The target is a type II toxin-antitoxin system RelE/ParE family toxin from Pseudomonadota.

Target sequence: MKTIIPRQLARSDVEAAIDYYAREAGTEVTHGFIGALQAAYASIASHPEAGSLRYAYELGLPDLRSVSLKRYPYLIFYRDQPDHVDVWRVLHAKRDNPQWMQEPNNH

Starting antibody Fv, numbered sequentially along each chain: VH: EVQLVQSGAEVKKPGSSVKVSCKASGGNFRFLNISWVRQAPGQGLEWMGVIVPLLRYINYAQKFQGRVTITADESTSTAYMELSSLRSEDTAVYYCARQQGLAGVLASWGQGTLVTVSS VL: NFMLTQPHSVSESPGKTVTISCTRSSGSITSSGVQWYQQRPGSAPTTVIYENSKRPSGVPDRFSGSIDSSSNSASLTISGLKTEDEADYYCQSYDSDTRGLVFGGGTKLTVL

Predicted structure:
Amino acid sequence: MKTIIPRQLARSDVEAAIDYYAREAGTEVTHGFIGALQAAYASIASHPEAGSLRYAYELGLPDLRSVSLKRYPYLIFYRDQPDHVDVWRVLHAKRDNPQWMQEPNNH
Amino acid sequence: EVQLVQSGAEVKKPGSSVKVSCKASGGNFRFLNISWVRQAPGQGLEWMGVIVPLLRYINYAQKFQGRVTITADESTSTAYMELSSLRSEDTAVYYCARQQGLAGVLASWGQGTLVTVSS
Amino acid sequence: NFMLTQPHSVSESPGKTVTISCTRSSGSITSSGVQWYQQRPGSAPTTVIYENSKRPSGVPDRFSGSIDSSSNSASLTISGLKTEDEADYYCQSYDSDTRGLVFGGGTKLTVL
């Protein structure tokens, strides 16, 4: 299993998401988000090659992978490195990426 | 369709800095990768670097490492390129362009900004 | 880490066909898609071919692109030459080692 190393910006993304759910949805939903994130990190650590390359083309970064959280509309963007997993961002799939749904001629 | 509009021409002295702006319209700026390319008079195209605003990822060409700074302001949909310690050989037209895909296609180009470095 | 080499100039008569070559110095020309840009004097470049052979909307089908693995090169072919095709043409590829773009030196096309 590889070590997950979130960048500062990815940590800030997570803090922002936690603050949002704590304000708008309460403690139980917030704990669910944290659990989903921990589960996604564990999955990435075990199988870093399994993450989707769907956004690699659009962002021009051929080794950029992503994984969605279960039950929460968030994506983890990361790169698989020789000795660790480099987590770049944790972004809301709709609020942060409203134009991700491009027409088929881009994929 | 994405359109890129750049700031106006500048005349600079050696040793100073220049900051060129590139305002994007017609798309969501967060998803627009912006490359900077320059062209000295009578010369070819030279890649300087790229910014990926969504990821706050920046990559500079080795030649410009340490002298170029590329930034983006999502609130104004504007990318910036700053070149410091200017020399006469930095006289060029500076272009911004939307970079797409794994092949690095420059799909939309700004009109160019002439920077003249003279004493 | 690689260079793209183009002829400095080419010329041909209206109605004829011209081919502009773009040779990669190291690594395979097939490792990334090749773009071609047209630049008229005083204007920004525009894309005429992307990803080896694809044309953007509005580019006439008399513009075509190809790859030759045996010579490690790409080619831009313009058939039915018109005087409006007189311009500088640049090839460009992606360098995965630097994650940067590499341009050819450019070719001046003269239509006589």

All structures and binding outcomes here were computed, not measured.

The first step, heavy-chain Phe31→Arg in CDR-H1, ranked far higher than the start and became the working design. Phenylalanine had rested against target Asn97, Pro98 and Trp100, whereas arginine formed a salt bridge with Glu58 on a target helix. The pose shifted too: heavy-chain Asn33 gained a hydrogen bond to the target's Gly60 backbone, heavy-chain Val52 met target Leu59 and Leu61, and heavy-chain Leu102 left Gly60. Both the charge pairing and the new seating probably contributed.

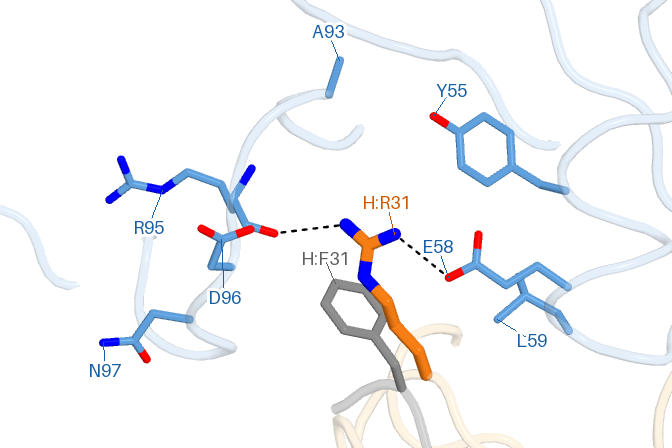
Heavy-chain Phe31→Arg, with the old side chain in gray, the new one in orange, and target residues including Glu58 and Asn97 in blue. Each close-up shows one of several predicted models, with close polar atoms joined by dashes; only those that persist from model to model count as bonds in the text.

Heavy-chain Leu55→Asp, in CDR-H2, was strongly disfavored by the calculation. Leucine had nestled among target Leu59, Leu64, Phe77, Trp88 and Arg89, and the variant could not be placed reliably. Burying a carboxylate in such a hydrophobic patch would likely cost too much in lost hydration.

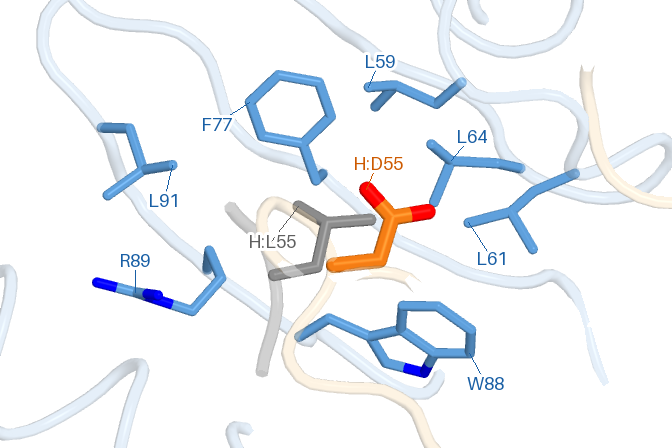
Heavy-chain Leu55→Asp, overlaid on the earlier pose beside target Leu59, Phe77 and Trp88.

With heavy-chain Leu102→Tyr in CDR-H3, the modelled interface deteriorated sharply. Leucine had lain against target Ala56, Tyr57 and Pro62, while tyrosine gave no dependable binding mode. A rigid aromatic ring may fit that surface poorly.

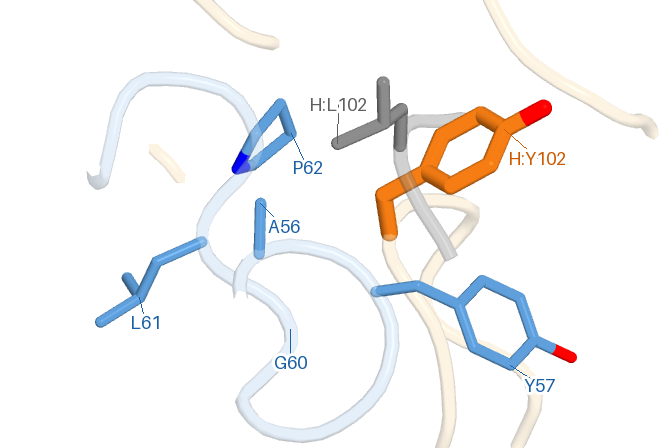
Heavy-chain Leu102→Tyr near target Ala56, Tyr57 and Pro62.

Heavy-chain Leu102→Arg ranked far below the working design. The same leucine contacts were given up, and no convincing complex emerged. None of those three target residues offers a negative charge, so arginine may have lacked a partner.

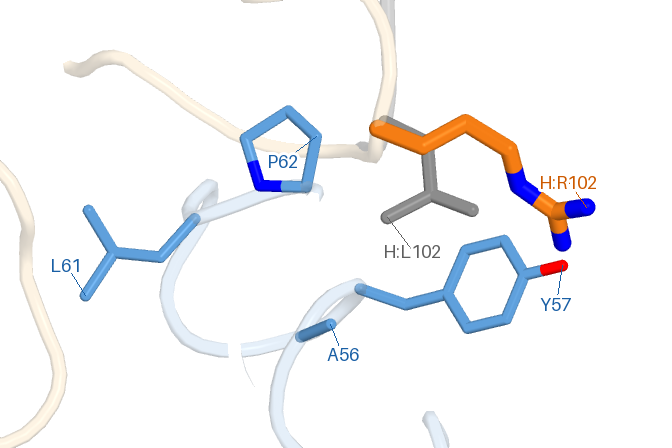
Heavy-chain Leu102→Arg, superimposed on the earlier pose with target Ala56, Tyr57 and Pro62.

The next substitution, heavy-chain Gly101→Glu in CDR-H3, had a large negative predicted effect. Glycine had made a backbone-to-backbone hydrogen bond with target Tyr57, but the variant's placement was uncertain. Such a close approach of two main chains plausibly leaves little space for a side chain.

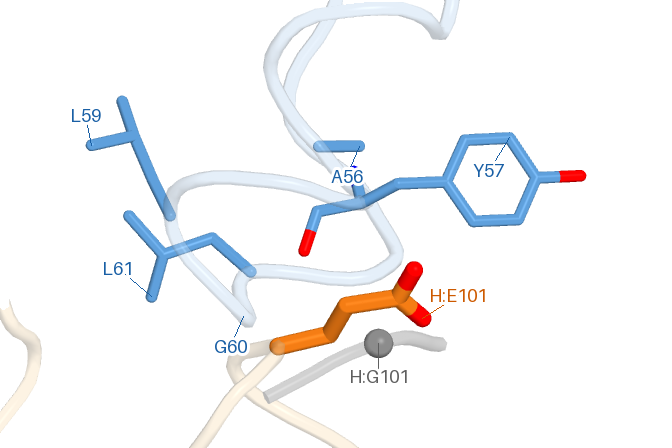
Heavy-chain Gly101→Glu, overlaid on the earlier pose near target Tyr57, Leu59 and Gly60.

Heavy-chain Asn28→Ser in CDR-H1 left the ranking essentially unchanged and was not kept. Asparagine had only grazed target Asp96, and serine made no lasting contact, so little seemed to be at stake at this edge of the site.

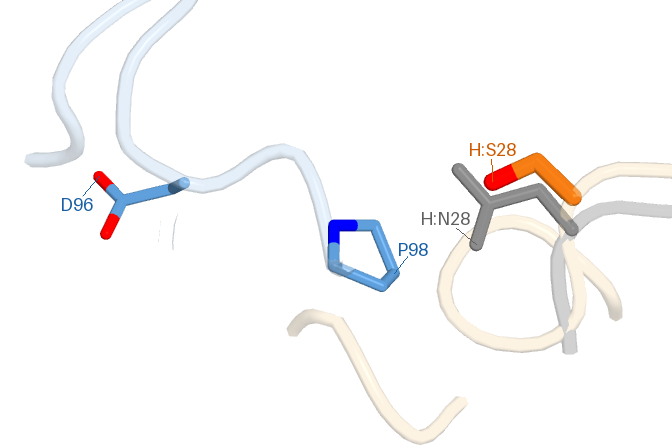
Heavy-chain Asn28→Ser with target Asp96 and Pro98.

After heavy-chain Leu55→Tyr, the modelled interaction got much weaker. Leucine's fit against target Leu59, Phe77 and Trp88 gave way to a complex with no trustworthy arrangement. Aromatic neighbors do not guarantee room for another ring, and tyrosine's bulk and hydroxyl were probably hard to accommodate.

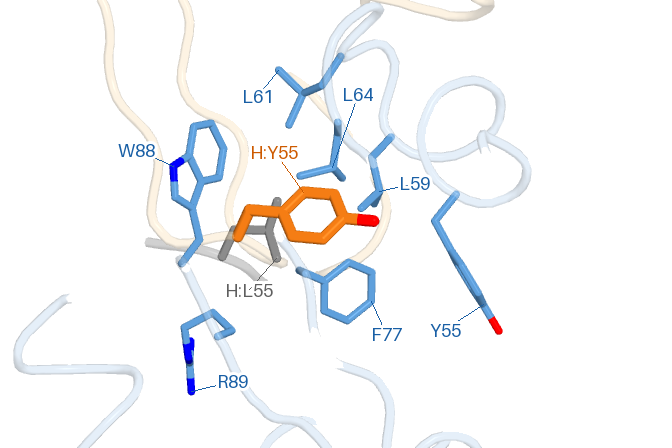
Heavy-chain Leu55→Tyr, placed in the earlier pose among target Leu59, Leu64, Phe77 and Trp88.

The calculation heavily disfavored heavy-chain Leu102→Val. Where leucine had reached target Ala56, Tyr57 and Pro62, the valine variant had no well-defined position on the target. Being hydrophobic was evidently not enough, and branching next to the backbone may have been awkward for the loop.

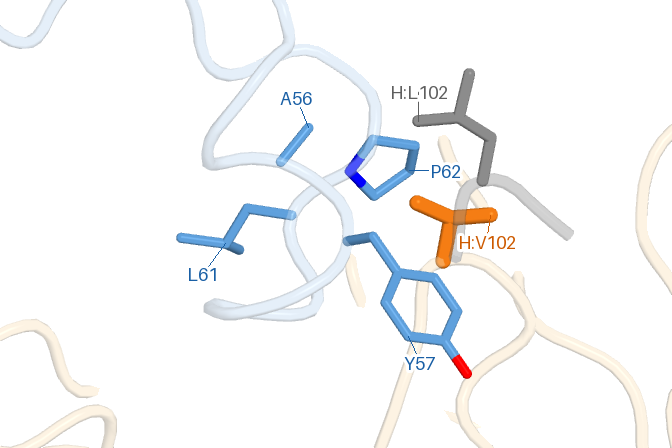
Heavy-chain Leu102→Val beside target Ala56, Tyr57 and Pro62.

Heavy-chain Gly101→Ala ranked far lower. Adding just a methyl group to the residue that hydrogen-bonded with the backbone of target Tyr57 left the model without a reliable complex. Together with the glutamate result, this suggested a need for glycine's small size or its unusual backbone angles.

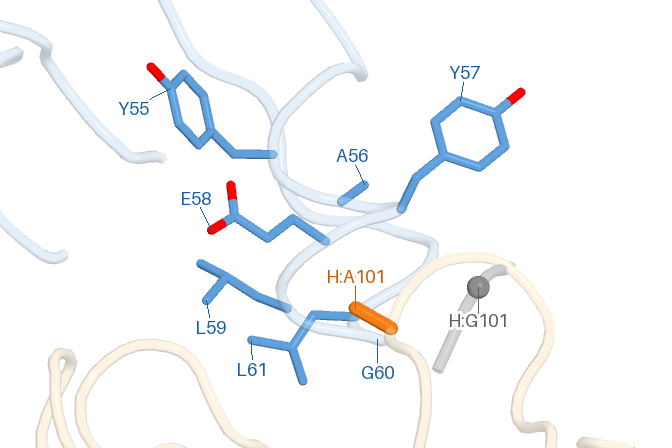
Heavy-chain Gly101→Ala, overlaid on the earlier pose alongside target Tyr57, Glu58 and Leu59.

For heavy-chain Val52→Leu in CDR-H2, the predicted effect was negative. Valine had sat against target Leu59 and Leu61. The variant adopted a different pose, in which leucine merely brushed target Ile34 and Gln38, perhaps because the longer side chain did not fit the original seat.

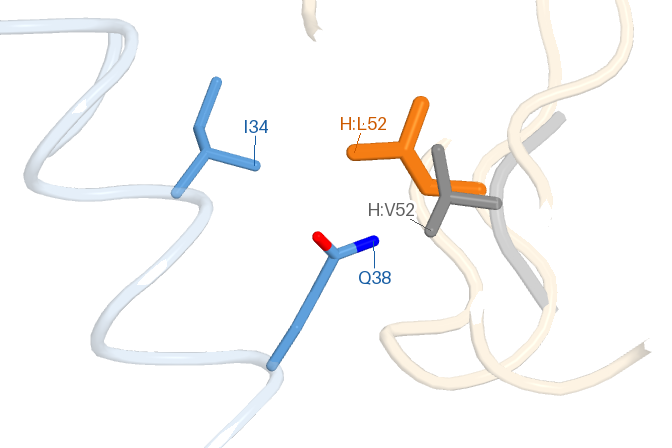
Heavy-chain Val52→Leu near target Ile34 and Gln38, with the old binder superimposed on the new pose.

Heavy-chain Arg30→Ala in CDR-H1 was about neutral in the calculation, and the working design kept arginine. That side chain had leaned on target Arg95, while alanine found no consistent partner. The contact apparently added little.

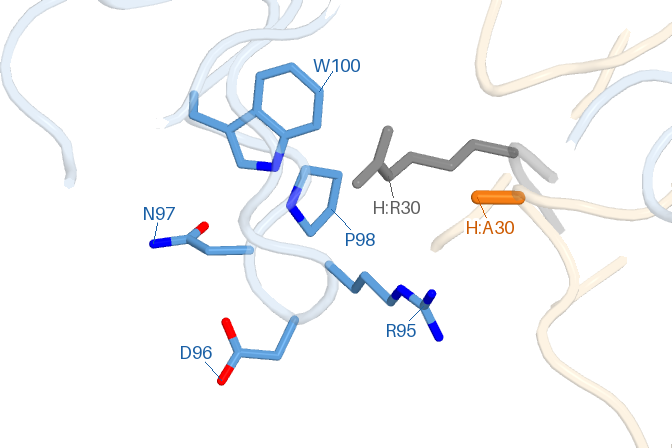
Heavy-chain Arg30→Ala next to target Arg95, Asp96 and Asn97.

Heavy-chain Leu102→Asn ranked roughly level with the working design and was not adopted. Leucine's packing against target Ala56, Tyr57 and Pro62 dwindled to light contact with the latter two. Heavy-chain Val52 also lost target Leu59, and heavy-chain Leu55 lost target Leu64. The contacts do not explain why this was tolerated, although asparagine branches at the same carbon as leucine and may have mimicked its shape.

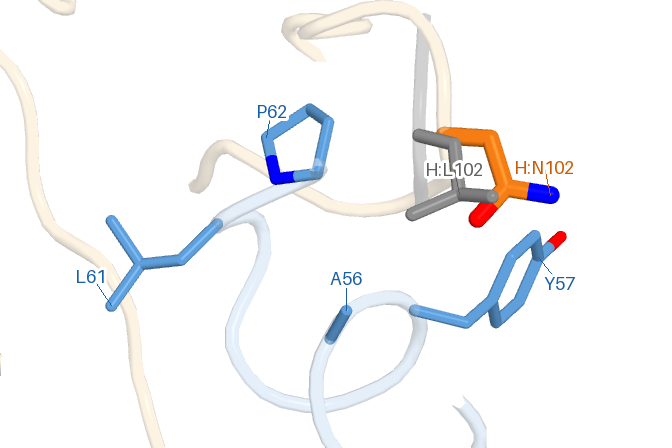
Heavy-chain Leu102→Asn with target Ala56, Tyr57 and Pro62.

Heavy-chain Val52→Tyr made the modelled interaction far weaker. Valine's contacts with target Leu59 and Leu61 were not replaced by any credible binding mode. As with leucine at this position, the likely problem was too much bulk.

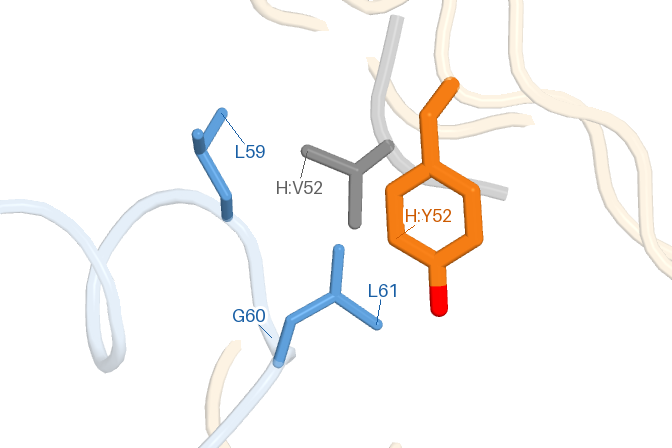
Heavy-chain Val52→Tyr beside target Leu59, Gly60 and Leu61.

In the following step, heavy-chain Leu55→Ile, the modelled interface deteriorated badly. The variant could not be docked with any certainty, although isoleucine matches leucine in size and is just as nonpolar. The patch around target Leu59, Phe77 and Trp88 thus appeared sensitive to where the side chain branches.

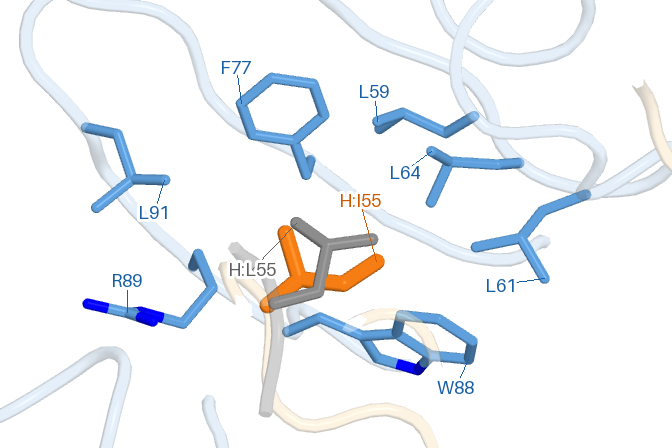
Heavy-chain Leu55→Ile, superimposed on the earlier pose with target Leu59, Phe77 and Trp88.

Heavy-chain Leu102→Ser had a strongly negative predicted effect. Serine lost leucine's contact with target Ala56 and only skimmed Tyr57 and Pro62. Asparagine had made similarly faint contacts without penalty, so the difference may lie in side-chain shape or loop conformation.

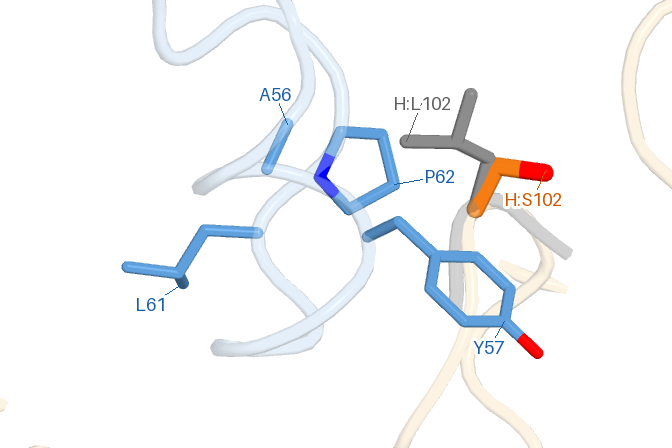
Heavy-chain Leu102→Ser near target Ala56, Tyr57 and Pro62.

With heavy-chain Gly104→Ala in CDR-H3, the modelled interface improved greatly, and the substitution joined heavy-chain Arg31 in the working design. Glycine had made no persistent contact, whereas alanine settled against target Pro62. Light-chain Ser96 gained a backbone hydrogen bond to target Arg79 and light-chain Arg99 reached target Trp88, though heavy-chain Leu55 lost target Leu64. The methyl group probably filled a small gap and may also have steadied the loop.

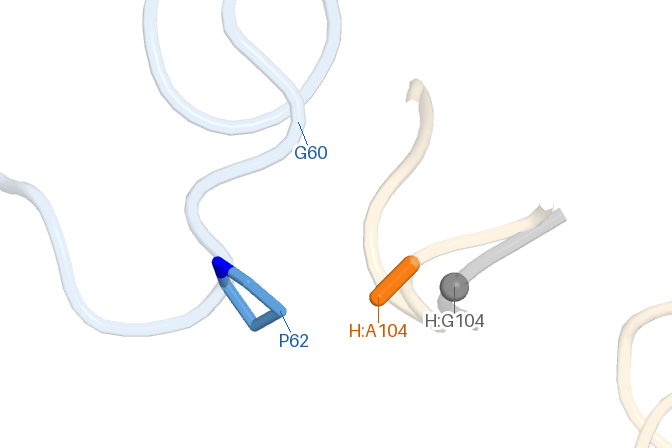
Heavy-chain Gly104→Ala with target Gly60 and Pro62.

Heavy-chain Leu55→Ile was then tried on this new working design and ranked far lower. Isoleucine kept leucine's contacts with target Leu59 and Trp88 and the backbone hydrogen bond to Arg89, but no longer reached Phe77. Next door, heavy-chain Leu54 lost both its own backbone hydrogen bond to target Arg89 and its contact with Leu91. Moving the branch seemed to shorten the reach and unsettle the adjacent residue.

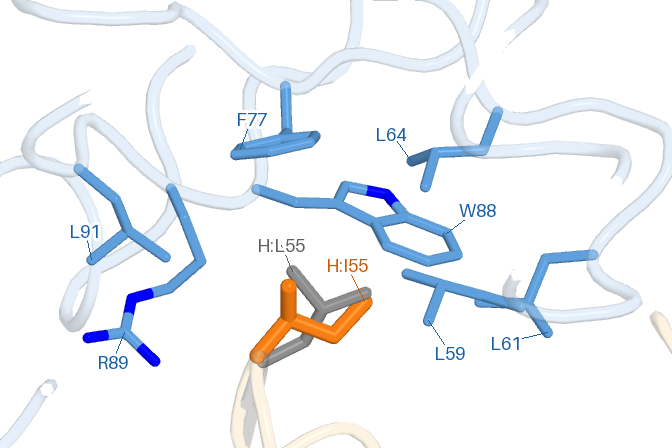
Heavy-chain Leu55→Ile among target Phe77, Trp88, Arg89 and Leu91.

Light-chain Arg99→Met in CDR-L3 was favored by the calculation and carried forward. Arginine had lain against target Arg79 and Trp88, with its positive charge close to those of target Arg7 and Arg79. Methionine preserved both packing contacts with a long, neutral side chain, so the gain most likely came from relieving repulsion.

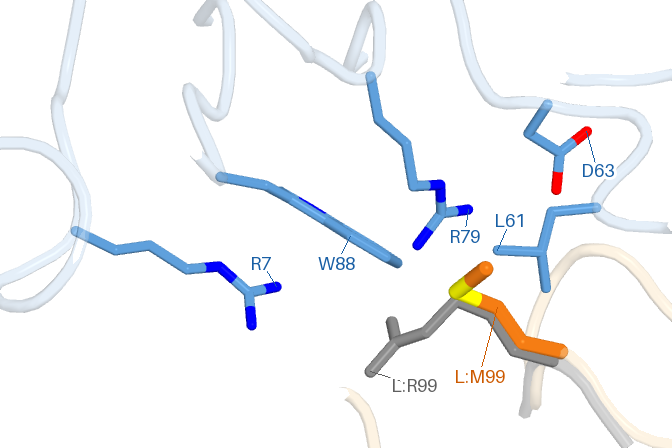
Light-chain Arg99→Met beside target Arg7, Arg79 and Trp88.

The best design overall combined heavy-chain Phe31→Arg, heavy-chain Gly104→Ala and light-chain Arg99→Met, and it ranked far higher than the start, with a confidently predicted interface.

Final sequence: VH: EVQLVQSGAEVKKPGSSVKVSCKASGGNFRRLNISWVRQAPGQGLEWMGVIVPLLRYINYAQKFQGRVTITADESTSTAYMELSSLRSEDTAVYYCARQQGLAAVLASWGQGTLVTVSS VL: NFMLTQPHSVSESPGKTVTISCTRSSGSITSSGVQWYQQRPGSAPTTVIYENSKRPSGVPDRFSGSIDSSSNSASLTISGLKTEDEADYYCQSYDSDTMGLVFGGGTKLTVL

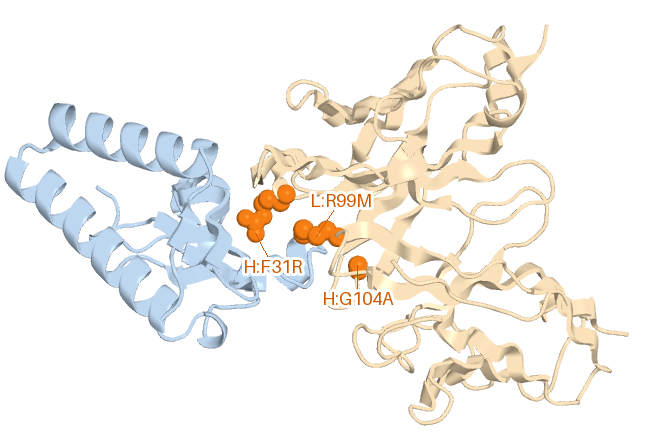
The whole final complex, with the target in pale blue, the binder in pale orange, and side chains that differ from the start as orange spheres.

Against this target, the predictions favored a close fit to the stretch from Ala56 to Asp63 and to the strand surface around Phe77 and Trp88. In CDR-H2, that meant leucine at heavy-chain 55, where even isoleucine was costly, and a compact valine at 52, with heavy-chain Leu54 and Tyr57 supplying further packing. In CDR-H3, it meant glycine at 101 for the backbone hydrogen bond, alanine at 104 against target Pro62, and leucine at 102, where asparagine was the only tolerated alternative among those tried.

Around that core, the predictions favored matching the local charge, with arginine at heavy-chain 31 facing target Glu58 and neutral methionine at light-chain 99 beside target Arg79. Heavy-chain 28 and 30 each accepted a smaller residue with little effect. The choices to avoid, by these calculations, were extra bulk at heavy-chain 52 or 101, charge, rings or branching next to the backbone at heavy-chain 55 or 102, and a positive charge near target Arg7 and Arg79.